Student: The target is a CdiI immunity protein domain-containing protein from Streptomyces, with this sequence: MREQIISAVQALSDPDHQRRVWIERQYPHPGYFDDLTMNIHILYDDTAVLDDPSAAIGTTLRDASEARTIQCLADRLDEILDALEPEADEAAYLGHPLWPGVVEAAAQAHAALTR

The starting nanobody is: QVQLVESGGALVQPGGSLRLSCAASGFISSVAYYRWYRQAPGKEREWVAAIGGGKTRTTYEDSVKGRFTISRDDARNTVYLQMNSLKPEDTAVYYCAAITKSAAFIRGPGEEYYHWGQGTQVTVSS

Tutor: Every structure and binding effect discussed here is computed, not measured.

Student: Numbering straight along each chain, what does Phe105Met do in the binder's CDR3?

Tutor: Phe105 rests against a hydrophobic patch formed by the target's Leu36, Ile40, Leu81 and Tyr93. The replacement is predicted to be harmless but no improvement, so the baseline stays. Methionine trades target Leu36 for Leu77 and keeps the rest, probably because its long, flexible side chain can follow the same oily surface.

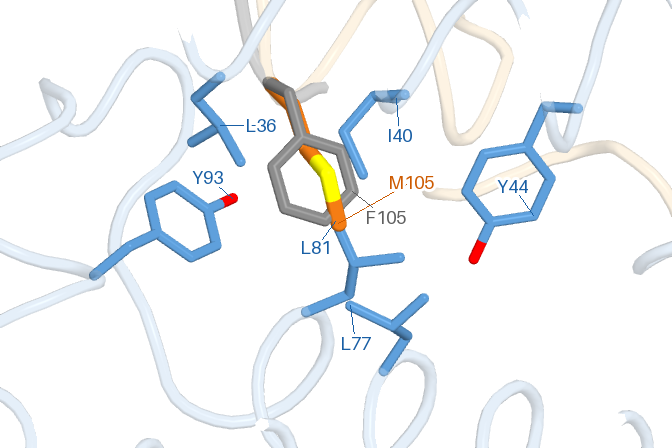
Phe105Met is shown with the old side chain gray, the new one orange, and target residues including Leu36, Ile40, Leu77 and Tyr93 blue. Each close-up shows one of several predicted models, with close polar atoms joined by dashes; only those that persist from model to model count as bonds in the text.

Student: What about Lys101Phe, in the same loop?

Tutor: Lys101 lies against target Tyr44 and Leu81 and forms a salt bridge with Asp78. This mutant is predicted to bind far worse, and the model cannot place it reliably. A ring might imitate lysine's hydrocarbon stem, but it has no charge to offer Asp78, which may be the problem.

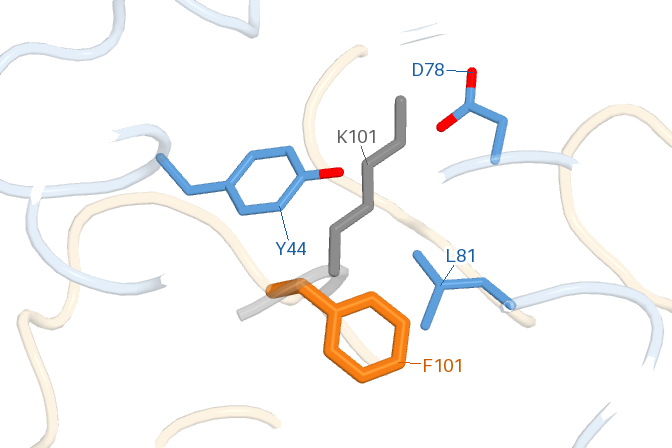
Lys101Phe is laid onto the baseline's pose beside target Tyr44, Asp78 and Leu81.

Student: And next door, Ser102Lys?

Tutor: Ser102 touches target Tyr44 and hydrogen-bonds to Asp45. Predicted affinity decreases sharply, and no dependable pose emerges. A positive charge near an aspartate sounds attractive, but this spot may need serine's short reach.

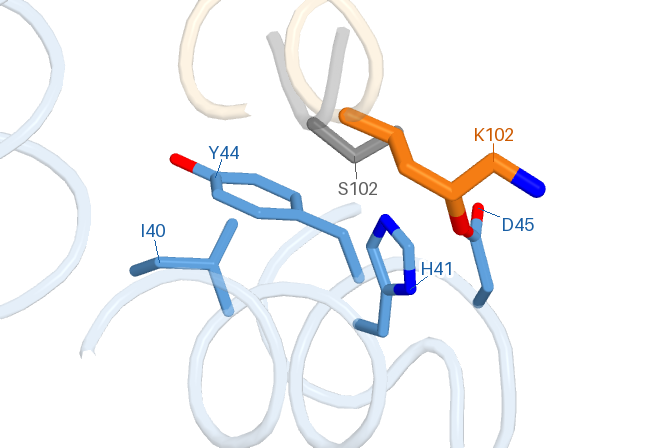
Ser102Lys appears with target Ile40, His41, Tyr44 and Asp45.

Student: How does Lys55Arg fare in CDR2?

Tutor: Lys55 leans on target Asp82. Predicted affinity is about unchanged, so lysine stays. Arginine makes the same contact, suggesting that either long, positive side chain serves.

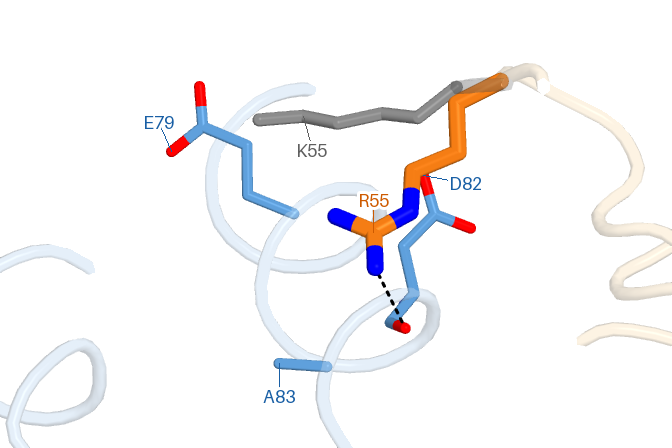
Lys55Arg appears with target Glu79, Asp82 and Ala83.

Student: What happens with Phe105Val?

Tutor: This replaces the ring that spans target Leu36, Ile40, Leu81 and Tyr93. The mutant is less likely to bind, by the model. Its placement is uncertain, but valine is plausibly too short to cover that patch.

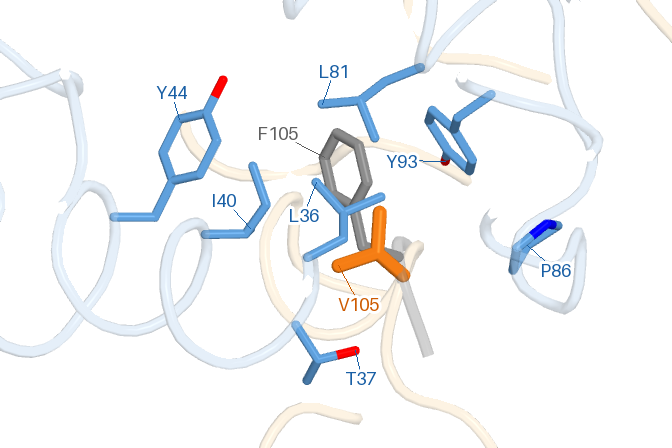
Phe105Val is shown among target residues including Leu36, Ile40, Leu81 and Tyr93.

Student: And Tyr33Trp, in CDR1?

Tutor: Tyr33 sits against Pro86 in a target loop. The replacement is predicted to be helpful, and this mutant becomes the baseline. Tryptophan keeps the proline contact and adds hydrogen bonds to the backbone of target Leu81 and Leu84, though binder Arg107 stops resting on target Asp89. The indole probably suits this site by offering both a flat face for proline and a well-placed NH for backbone carbonyls.

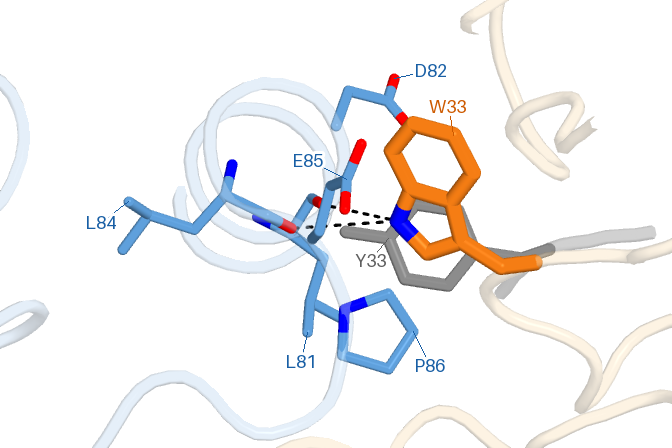
Tyr33Trp is shown with target residues including Leu81, Leu84 and Pro86.

Student: From there, what does Trp33Ile do?

Tutor: It exchanges the indole that meets target Leu81, Leu84 and Pro86 for a branched hydrocarbon. Predicted affinity decreases, so tryptophan stays. Isoleucine still touches Pro86, but its side chain cannot make the backbone hydrogen bonds, a likely cause. Other contacts shift too, with binder Lys55 and Ile99 losing their packing against target Asp82 and Pro86, respectively.

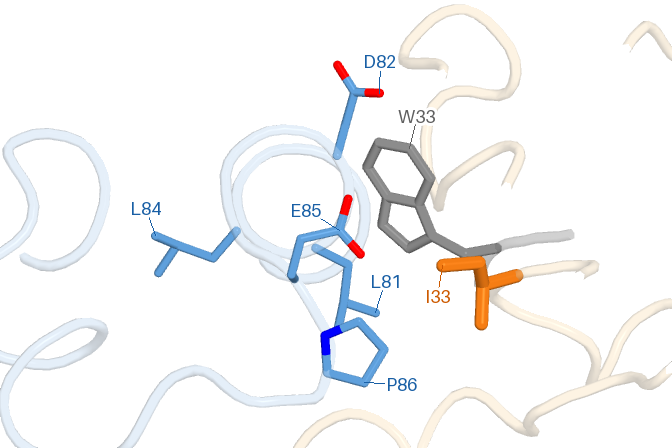
Trp33Ile appears with target Leu81, Asp82, Leu84, Glu85 and Pro86.

Student: What about Phe105Trp?

Tutor: In this baseline, Phe105 covers its hydrophobic patch while its backbone hydrogen-bonds to target Thr37. The replacement is predicted to be harmful. There is no trustworthy pose to inspect, but the larger, rigid ring may fit poorly among the target's helices.

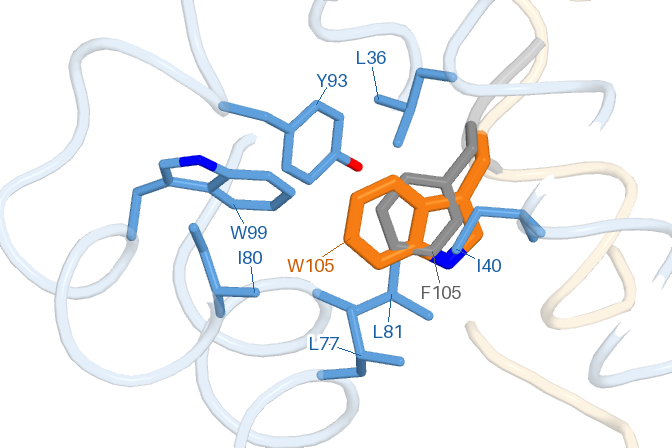
Phe105Trp is shown among target residues including Leu36, Ile40, Leu77, Leu81 and Tyr93.

Student: How does Gly52Ser do in CDR2?

Tutor: Gly52 has no lasting contact with the target. The mutant is predicted to bind better and becomes the baseline, with Trp33 retained. Serine touches and hydrogen-bonds to target Asp82, and the backbone of binder Gly54 bonds to it too, although binder Tyr114 loses its bond to target Glu87. A small hydroxyl group seems able to reach the carboxylate without crowding its neighbours.

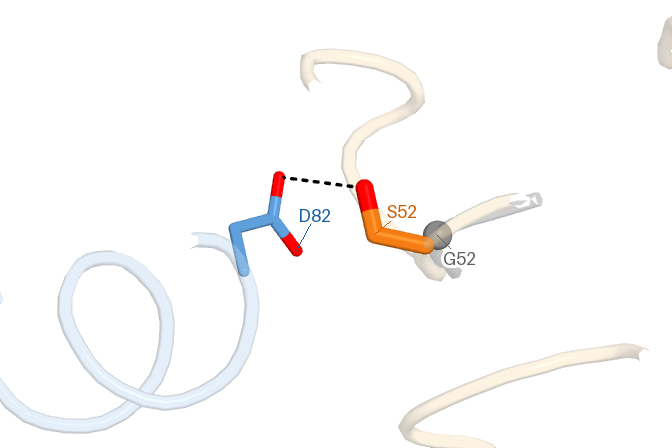
Gly52Ser appears beside target Asp82.

Student: And Thr56Gly, further along that loop?

Tutor: Thr56 hydrogen-bonds to target Asp82. Predicted affinity increases, so Gly56 joins Trp33 and Ser52 in the baseline. Glycine only grazes Asp82, and the bond from binder Gly54 goes as well. Farther off, binder Arg107 gains a hydrogen bond to the backbone of target Trp22 and a salt bridge with Glu90, while binder Tyr114 regains target Glu87. The local contacts do not explain the gain; perhaps glycine's flexibility lets the binder settle differently.

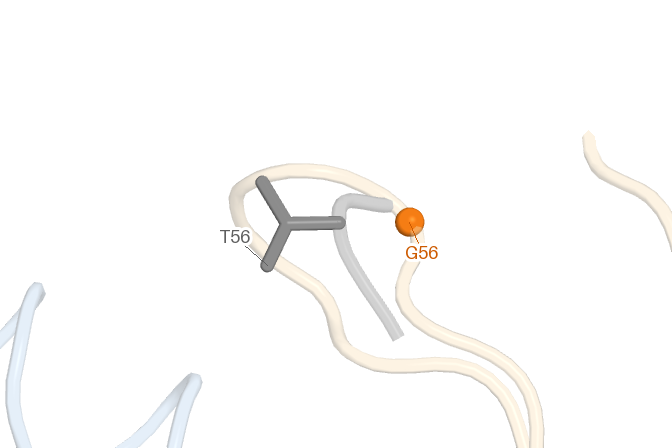
Thr56Gly is shown with the old binder laid onto the new pose and no target residue near enough to draw.

Student: What does Ala104Trp do in CDR3?

Tutor: Ala104 just brushes target Leu81, Pro86 and Tyr93. The replacement is predicted to be very harmful. Tryptophan does press against target Leu81, Glu85 and Pro86, but binder Trp33 loses its bond to Leu81 and its contact with Glu85, and binder Arg35 loses its salt bridge with target Glu87. The new ring probably competes for the surface that Trp33 already uses.

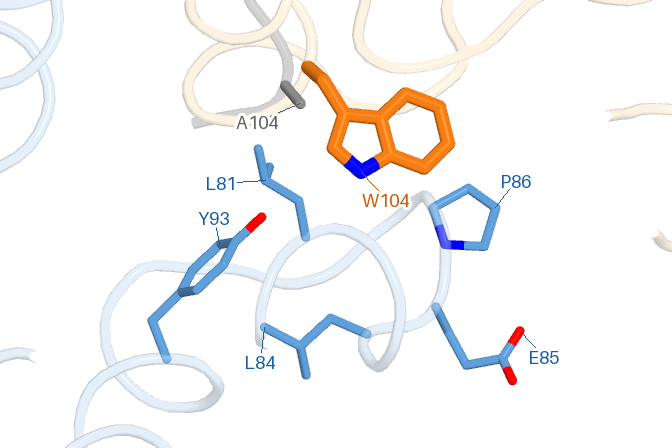
Ala104Trp appears with target Leu81, Leu84, Glu85, Pro86 and Tyr93.

Student: How about Ser102Arg?

Tutor: Ser102 still touches target Tyr44 and bonds to Asp45. By the model, this mutant is much less likely to bind. Arginine contacts both and even forms a salt bridge with Asp45. However, binder Arg57 and Arg107 lose bonds to the backbone of target Asp82 and Trp22, respectively, and binder Thr59 loses its packing on target Glu85. As with lysine, making room for a long side chain here may displace the rest of the binder.

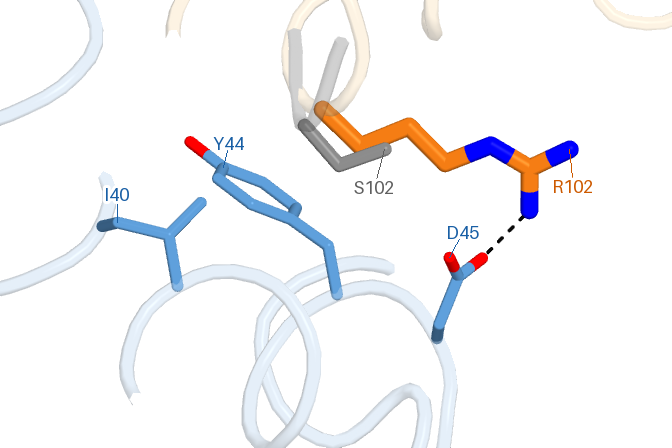
Ser102Arg appears with target Ile40, Tyr44 and Asp45.

Student: And Ser52Asn?

Tutor: Ser52 rests against target Asp82 and hydrogen-bonds to it. Predicted affinity decreases greatly. Asparagine keeps the touch without the bond, binder Lys55 loses its backbone bond to Asp82, and binder Trp33 loses its bonds to target Leu81 and Leu84. The bulkier amide likely disturbs a closely fitted polar region.

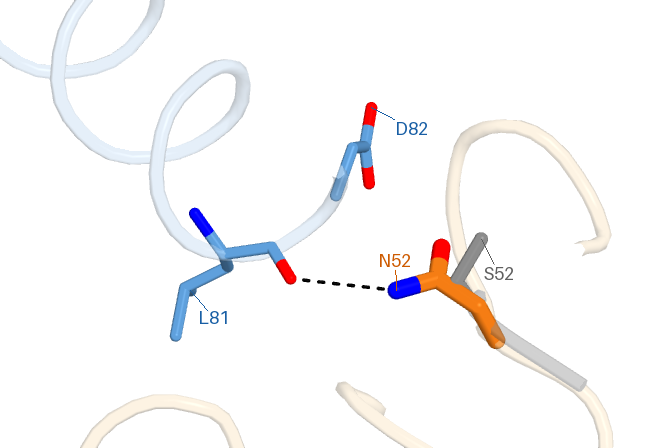
Ser52Asn appears beside target Leu81 and Asp82.

Student: What happens with Phe105Leu?

Tutor: Phe105 still meets target Leu36, Ile40, Leu81 and Tyr93, with its backbone bonded to Thr37. The mutant is predicted to bind worse. Leucine holds Ile40, Leu81 and Tyr93 but misses Leu36 and the Thr37 bond, and some distant contacts lapse. Since methionine is tolerated in the starting design, reach and shape seem to matter as well as hydrophobicity.

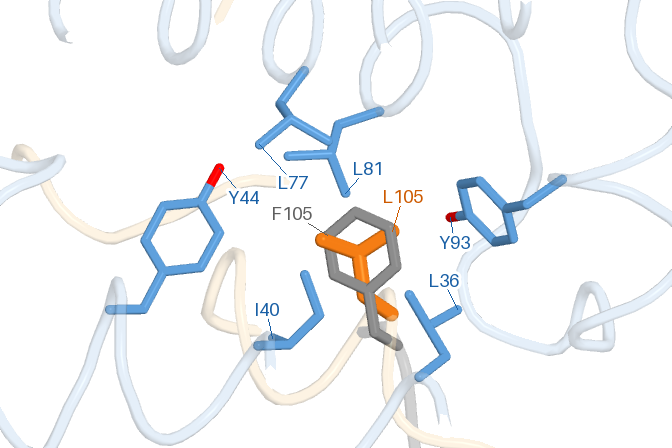
Phe105Leu is shown among target residues including Leu36, Ile40, Leu81 and Tyr93.

Student: What does Trp33Tyr do in this baseline?

Tutor: Trp33 now lies against target Glu85 and Pro86 and bonds to the backbone of Leu81 and Leu84. Returning to tyrosine is predicted to be strongly harmful. Of those contacts only Pro86 remains, and binder Thr59 and Ile99 lose packing against the same target loop. Together with isoleucine, this suggests that touching the proline is no substitute for the indole's hydrogen bonds.

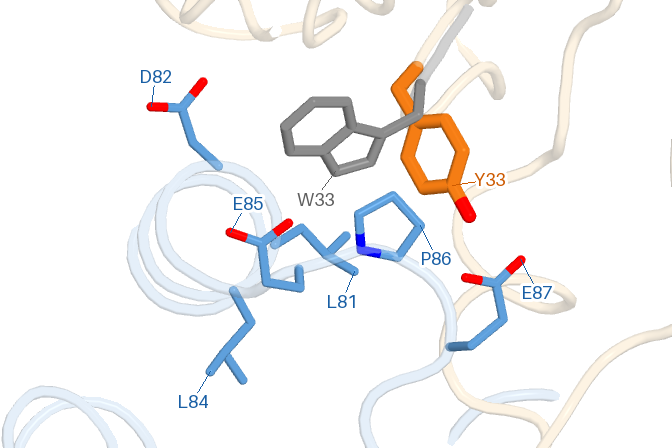
Trp33Tyr is shown with target residues including Leu81, Leu84, Glu85 and Pro86.

Student: Which design ranks highest overall?

Tutor: The one carrying Tyr33Trp, Gly52Ser and Thr56Gly. It is predicted to bind far better than the start, with moderate confidence in its modelled interface. Its sequence is: QVQLVESGGALVQPGGSLRLSCAASGFISSVAWYRWYRQAPGKEREWVAAISGGKGRTTYEDSVKGRFTISRDDARNTVYLQMNSLKPEDTAVYYCAAITKSAAFIRGPGEEYYHWGQGTQVTVSS

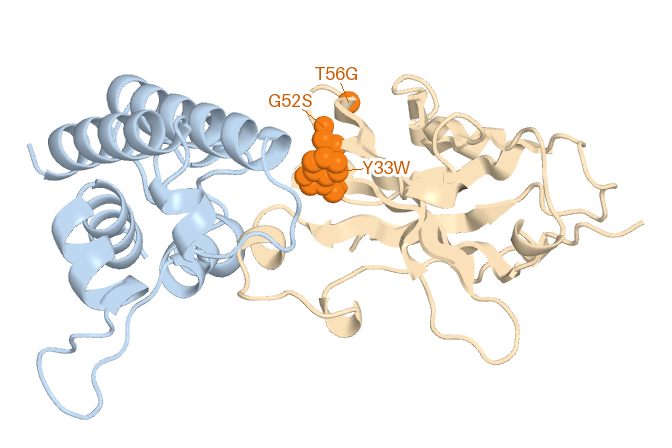
The whole complex shows the target pale blue and the binder pale orange, with orange spheres marking Tyr33Trp, Gly52Ser and Thr56Gly.

Student: So what does this target want from a binder?

Tutor: Around the target stretch from Leu81 to Pro86, the predictions favor tryptophan at binder position 33 to cover the proline and bond to the backbone, and a small serine at 52 to bond to Asp82. They prefer glycine to threonine at 56 and accept lysine or arginine at 55.

In CDR3, they favor lysine at 101 for target Asp78, compact serine at 102 for target Asp45, and phenylalanine at 105 for the hydrophobic patch, with methionine a possible substitute.

They argue against tyrosine or isoleucine at 33, phenylalanine at 101, and valine, leucine or tryptophan at 105. They also disfavor larger side chains than serine at 52 and 102 or alanine at 104, where added bulk appears to cost contacts elsewhere, even when it brings a complementary charge.